Mutating a minibinder against the phosphohistidine phosphatase SixA

The target is SixA from Pseudomonadota: MNLILWRHAEAEDVAASLRIQRSTDLQRELTKRGEKQAEKMAAWLRPRLPEDTRVLVSPAVRTQQTARALTEHFQTLPDIAPGADVSAILAAIDWPSSTNLLLVGHQPWLGRLASLLIAGVEMDWSVKKAAVWWLCRRMREDEAQTVLRAVANPDLV

The starting binder is: SSEEEEEREQKLLNVLNMFLLFLKKHPELREAGLSFGEIFKIFAKENPGIDKDLVEYFENFFKKYPDLEDIDDLIDYFLDYPKHHR

Predicted starting complex, target first:
């Protein structure tokens, strides 16, 4: 099965007239450059994404906008919001999953989730804005194994 | 307590917002290749009224994340950081 991780594209900071609070952070929108990044990555994903993939998206506006470049048909999952814990994310997606998943989310939890599943320990791995980290869970000699199939960055596709 | 945690978070967010304004007033510093941690040291010297404990909190944050590329990263990582540093 595939676990595909997608970080939101470039977002506006909160302008000098607005202050960063937990609530105003959730409302940050993509920049024009971020919109182009999301469209580029959506074009890369579309011919490659299995049709049965569940698309789960953080409630933050920047992740919602990113996912909408790919599909209008996704589920908002509060458990993958900014600041989410990896253990809570795994519980919320019923990991290990039999269904292909695309998670649209945030650093640093994306890098911590990938490192936990691939290397067995949470580390602050760097996932670039708009990047796709494509993980695959497979059986080898009756053991479950999660491997990194691909990383696609917007400047490389 | 919950109230003490909220008060500390608001103090940290106040300093963050002051720093974001400083970055916008001084875009030349990032253009010159200074890291956010290096710029924060300049900011703190120009704002000696900020509690020393809060300055140390930010300096430790920038030591942990020395390679943040832009303000979007800074915000994403900083808002998560209180969960990892008690």
């Amino acid at each position: 099965m595939n676990l595909i991780l997608w970080r939101h594209a470039e977002a506006e900071d909160v302008a000098a007239s607005l202050r960063i609070q937990r609530s105003t952070d959730l409302q940050r929108e993509l920049t024009k450059r971020g919109e182009k990044q999301a469209e580029k990555m959506a074009a890369w994903l579309r011919p490659r994404l299995p049709e049965d993939t569940r698309v789960l998206v953080s409630p933050a506006v920047r992740t919602q906008q990113t996912a909408r470049a790919l599909t209008e048909h996704f589920q908002t999952l509060p458990d993958i919001a900014p600041g989410a814990d990896v253990s809570a994310i795994l519980a919320a997606i019923d990991w290990p999953s039999s269904t292909n998943l695309l998670l649209v989310g945030h650093q640093p939890w994306l890098g911590r989730l990938a490192s936990l599943l691939i290397a067995g320990v949470e580390m602050d791995w760097s996932v670039k804005k708009a990047a796709v980290w494509w993980l695959c869970r497979r059986m080898r000699e009756d053991e479950a194994q999660t491997v990194l199939r691909a990383v696609a960055n917007p400047d490389l596709v | 307590s919950s109230e003490e945690e909220e008060e500390r978070e608001q103090k940290l967010l106040n300093v963050l917002n002051m720093f974001l304004l400083f970055l916008k007033k001084h875009p030349e510093l990032r253009e010159a290749g200074l890291s956010f941690g290096e710029i924060f040291k300049i900011f703190a010297k120009e704002n000696p009224g900020i509690d020393k404990d809060l300055v140390e909190y930010f300096e430790n944050f920038f030591k942990k994340y020395p390679d943040l590329e832009d303000i979007d990263d800074l915000i994403d990582y900083f808002l998560d950081y209180p969960k990892h540093h008690r």

Every complex described here is a computer model, and every binding outcome is predicted from such models rather than measured.

What does N17Y/D72H do to the starting binder, our first reference? Binder N17 lies against target R19 and I20 and hydrogen-bonds to the I20 backbone. Binder D72 forms a salt bridge with target R28, bonds to the A11 backbone and touches K129. The mutant is predicted to be strongly deleterious and is dropped. It cannot be placed reliably on the target, so its contacts are unknown. Losing an acid beside basic residues is a plausible cause, but so is the bulk of tyrosine.

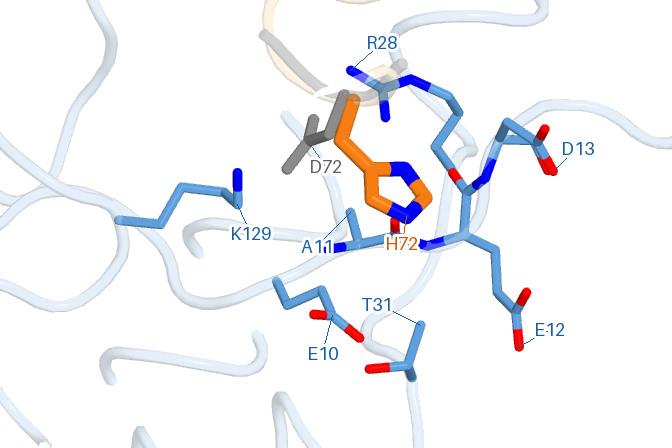
D72H is overlaid on the reference pose near target A11, R28 and K129, with the old side chain gray, the new one orange and target residues blue. In every panel, a dashed line is a polar contact in that particular model; some don't hold up in repeat predictions, and the text doesn't count them.

How does Y65I/D76P fare? Binder Y65, in a loop, hydrogen-bonds to target R112 and D124, while binder D76, in helix 5, pairs with target R7, R28 and R62 and bonds to H8. These mutations are expected to hurt badly, and no dependable pose emerges. Proline removes the charge facing an arginine cluster and may distort the helix, while the isoleucine side chain cannot hydrogen-bond.

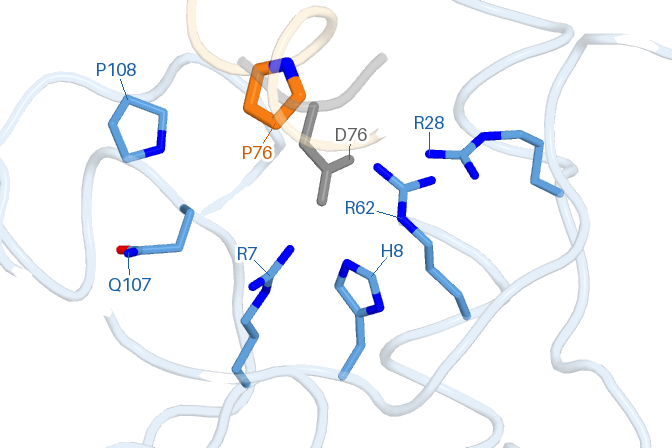
D76P is shown with target R7, H8, R28 and R62.

What follows from E9Y/L20M, both in helix 1? Binder E9 forms a salt bridge with target R22, and binder L20 only grazes target I20. The pair is computed to be favorable and becomes the reference. Y9 finds no lasting partner, but M20 settles against target I20. Binder Q10 also switches its hydrogen bonding from target Q21 to R19, which binder L13 now touches. Flexible methionine may fit this hydrophobic spot better, though neither mutation is tested alone.

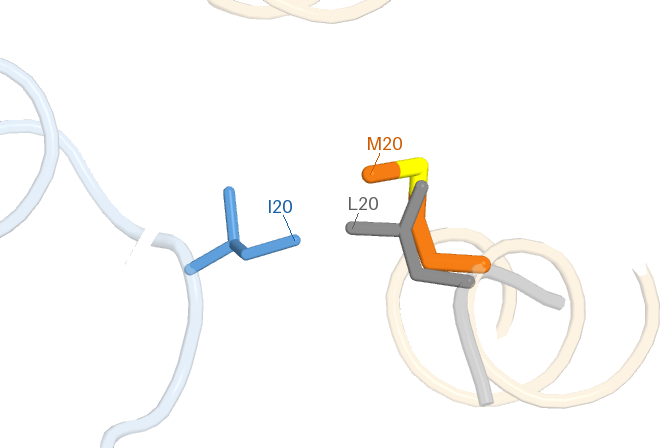
L20M is shown beside target I20.

Does Q10K/D72A help or hurt? Binder Q10 hydrogen-bonds to target R19, and binder D72 engages target A11, R28 and K129. The result is computed to be highly unfavorable, with no trustworthy placement of the binder. Alanine cannot replace the carboxylate's bonds, and lysine puts a positive charge near target R19. Both mutations probably suit this basic surface poorly.

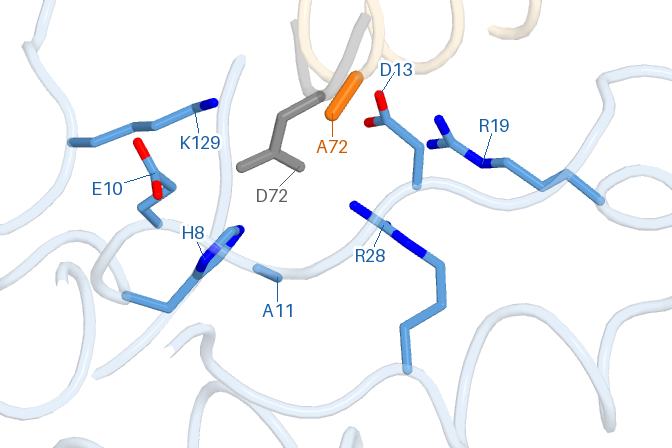
D72A is shown with target A11, R28 and K129.

What about K24M/E69Q? Binder K24 only brushes target D13 and V14, whereas binder loop residue E69 forms a salt bridge with target K128. The prediction is strongly deleterious. Neither new side chain holds a contact, and the binder shifts, losing the bonds between its Q10 and target R19, which now pairs with binder D72. The loop's salt bridge may help position the binder, although a role for K24 cannot be excluded.

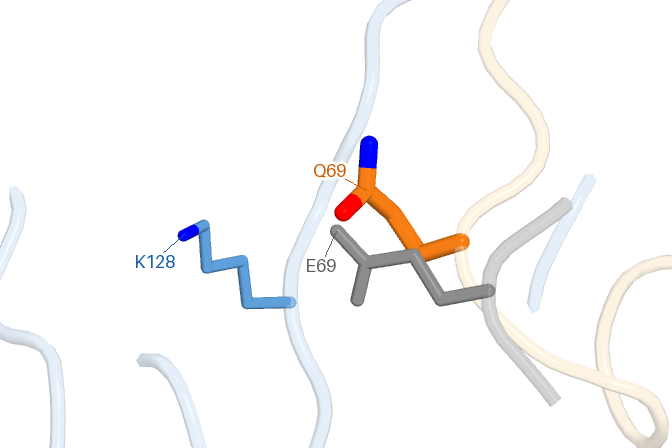
E69Q is shown with target K128.

How does Q10G/D80E compare with the reference? Binder Q10 bonds to target R19, and binder D80 pairs with target R22 and bonds to the G83 backbone. This mutant is expected to hurt and is set aside. E80 keeps those interactions and adds packing against target P82 and P108, but G10 loses hold of the target. Glycine is the likelier culprit, since it removes a bonding side chain and tends to destabilize helices, but the effects are not separated.

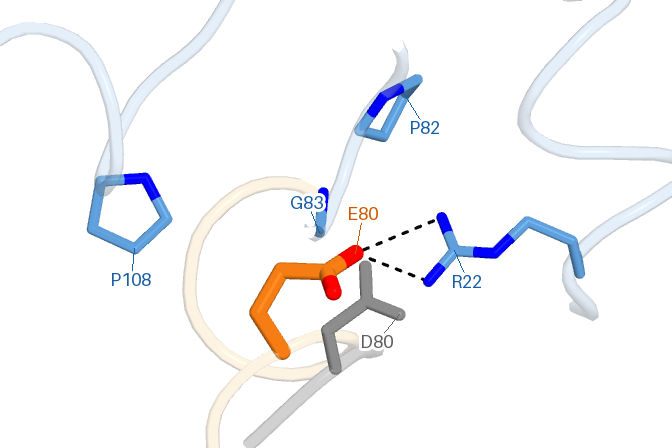
D80E is shown with target R22, P82, G83 and P108.

What happens when I75R/L79E places charges in helix 5? Binder I75 rests against target I20, D25 and R28, and binder L79 against target R22 and D25. The mutations are computed to be very unfavorable, and the model finds no convincing pose. Although most of those neighbors are charged, their side chains also offer carbon atoms to pack against. Burying new charges there probably costs more than any ion pair repays.

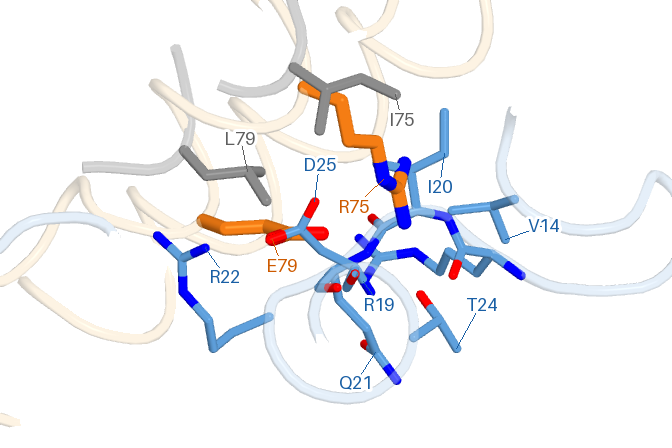
I75R/L79E is overlaid on the reference pose near target I20, R22 and D25.

What is the effect of M20L/L79Q? Binder M20 contacts target I20, and binder L79 lies against target R22 and D25. Together the mutations are expected to hurt considerably. The restored L20 still meets target I20, but Q79 only skims target R22, D25 and P82, and binder Q10 and L13 let go of target R19. This suggests that position 79 prefers a nonpolar side chain, though losing methionine may contribute.

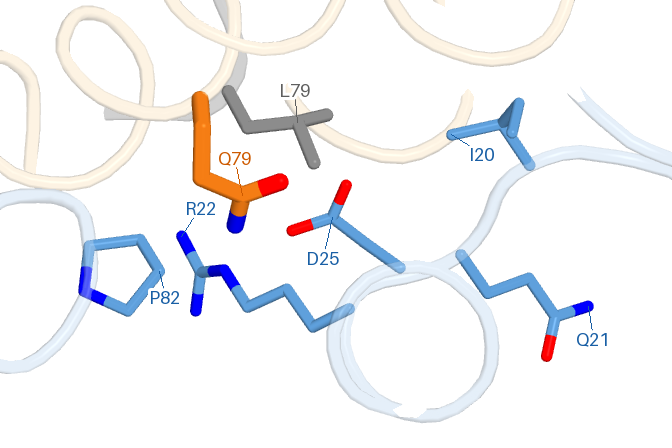
L79Q is shown with target R22, D25 and P82.

How does helix 1 respond to N14W/N17Y? Binder N14 hydrogen-bonds to target R19, while binder N17 touches target I20 and bonds to its backbone. This mutant is predicted to be severely deleterious. W14 now leans on target L18, and Y17 on target S17, L18 and I20, but the asparagines' hydrogen bonds are gone. Aromatic packing seems a poor substitute for well-placed polar bonds along this stretch.

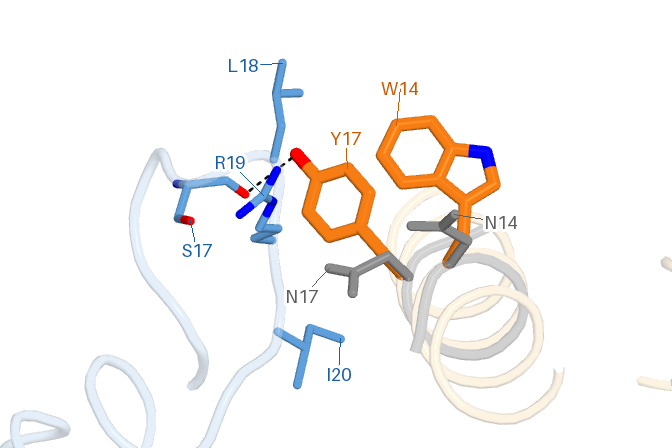
N14W/N17Y is shown with target S17, L18, R19 and I20.

Where does N14D/D76E lead? Binder N14 bonds to target R19. Binder D76 engages target R7, H8, R28 and R62 but sits near the like charge of target D25. The pair is predicted to be beneficial and joins E9Y/L20M in the reference. D14 forms a salt bridge with target R19. E76 gives up target R28, keeps R7, H8 and R62, and gains hydrogen bonds to H106 and the Q107 backbone, without the close approach to D25. Charge complementarity at 14 and longer reach at 76 may both contribute.

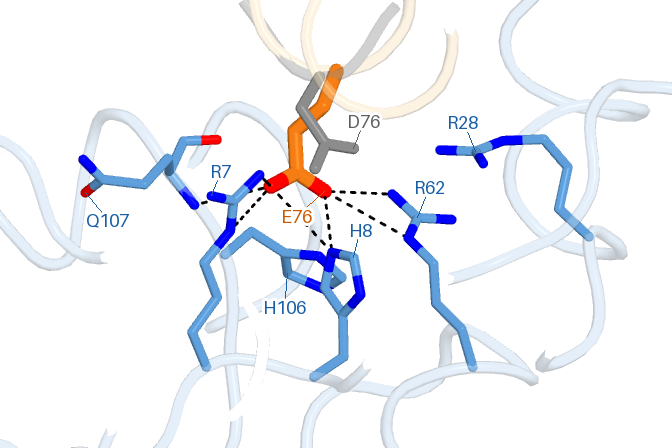
D76E is shown with target R7, H8, R28, R62, H106 and Q107.

What does D14E/E76Y do at the same positions? Binder D14 pairs with target R19, and binder E76 sits among target R7, H8, R62, H106 and Q107. The computed effect is strongly unfavorable. The binder moves, E14 has no stable partner, and Y76 hydrogen-bonds to target D25 and R62 without forming salt bridges. The pocket probably needs a negative charge, and the extra length tolerated in an acid at 76 may not suit 14.

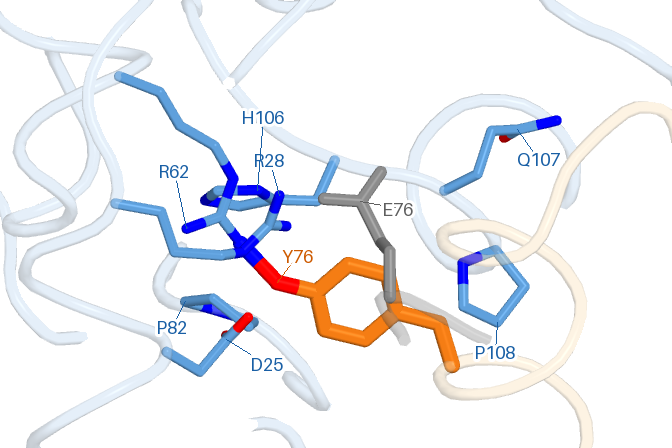
E76Y is shown with target D25, R62, H106 and Q107.

How does L13V/N17F turn out? Binder L13 touches target Q21, and binder N17 lies against target R19 and I20, bonding to the I20 backbone. The mutations are expected to hurt greatly. V13 contacts target I20, F17 scarcely reaches target A16, and binder Q10 and D14 lose their bonds to target R19. As with tyrosine, a ring at 17 may disturb the fit against this loop, though valine's low helix propensity could also matter.

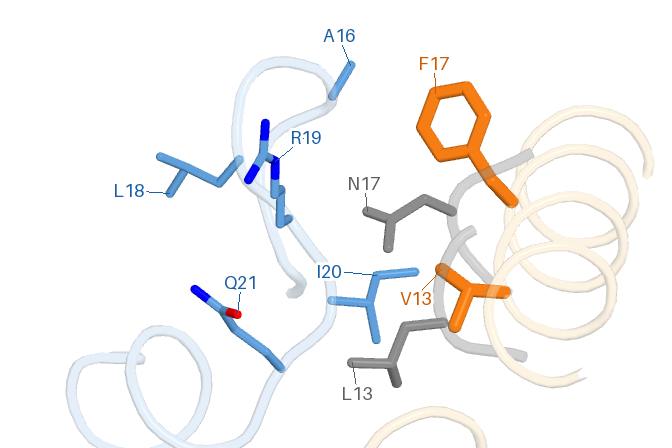
L13V/N17F is shown with target A16, R19, I20 and Q21.

What comes of I75Y/Y77T? Binder I75 nestles against target I20, D25 and R28, while binder Y77 lies on target Q107 and P108 and hydrogen-bonds to Q107. A strongly deleterious effect is predicted, and the pose is too uncertain to read contacts from. Tyrosine may be too large at 75, and threonine too short at 77.

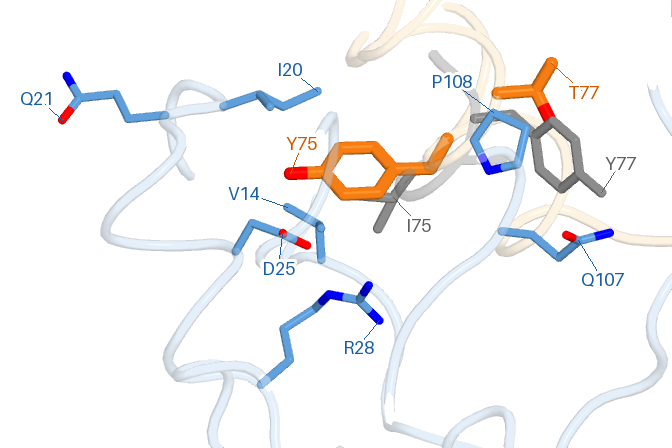
I75Y/Y77T is shown with target I20, D25, R28, Q107 and P108.

Which way does Y9E/K83L go? Neither binder Y9 nor binder K83 has a persistent target contact in the reference. The mutant is expected to help and becomes the new reference. E9 recovers its salt bridge with target R22, while L83 packs against target R22 and G83. The backbone of binder L79 also bonds to that arginine again. Pairing with the arginine's charge while packing beside it may explain the gain, which also hints that E9Y was a passenger alongside L20M.

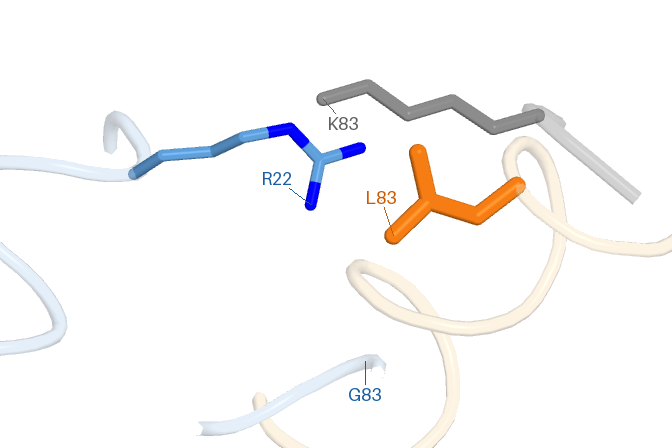
K83L is shown with target R22 and G83.

What does L79I/L83E change? Binder L79 touches target I20 and D25 and bonds through its backbone to R22, while binder L83 rests on target R22 and G83. The combination is computed to be markedly unfavorable and is not kept. I79 preserves leucine's contacts, but E83 makes none that last, and binder D80 leaves target P108 and R112 for R22 and G83. Lost nonpolar packing at 83 is the likelier cause, although isoleucine's branching may play a part.

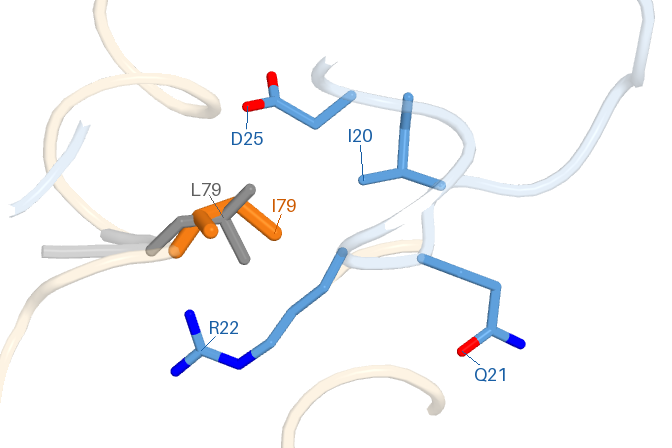
L79I is shown with target I20, Q21, R22 and D25.

The best design is the reference reached with Y9E/K83L. It differs from the start by N14D/L20M/D76E/K83L, has a confidently modeled interface and is predicted to bind far better. Its sequence is: SSEEEEEREQKLLDVLNMFMLFLKKHPELREAGLSFGEIFKIFAKENPGIDKDLVEYFENFFKKYPDLEDIDDLIEYFLDYPLHHR

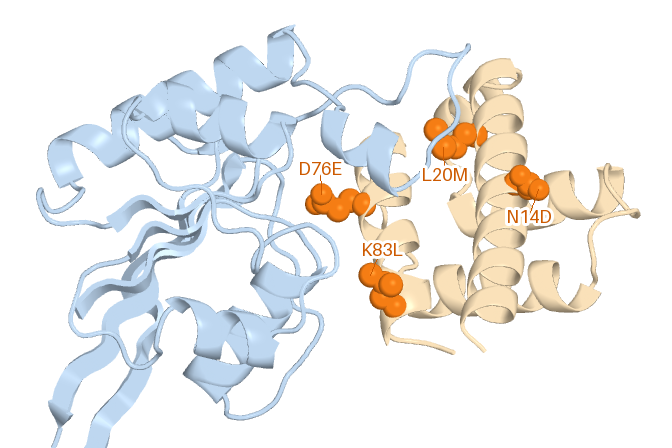
The final complex is shown with the target pale blue, the binder pale orange and the side chains that differ from the start as orange spheres.

The predictions favor a binder that presents acids to the basic surface of SixA, chiefly from helix 5 and the loop before it. Binder E76 reaches the pocket of target R7, H8, R62 and H106. Binder D72 pairs with target R28 and K129, binder D73 with target R7 and K129, and binder E69 with target K128. Beside these charges, the models favor aliphatic side chains at binder 75, 79 and 83, covering target I20, R22, D25 and G83, and they retain the hydrogen-bonding tyrosines at binder 65 and 77.

On helix 1, the favored set is glutamate at 9 for target R22, aspartate at 14 for target R19, asparagine at 17 for the target I20 backbone and methionine at 20 for packing against that same isoleucine. The predictions argue against removing the acids at binder 69, 72 or 76, placing aromatic rings at 14, 17 or 75, putting glycine or lysine at 10, and introducing polar or charged side chains at 75, 79 or 83. Because the mutations all come in pairs, each single-position preference remains an inference.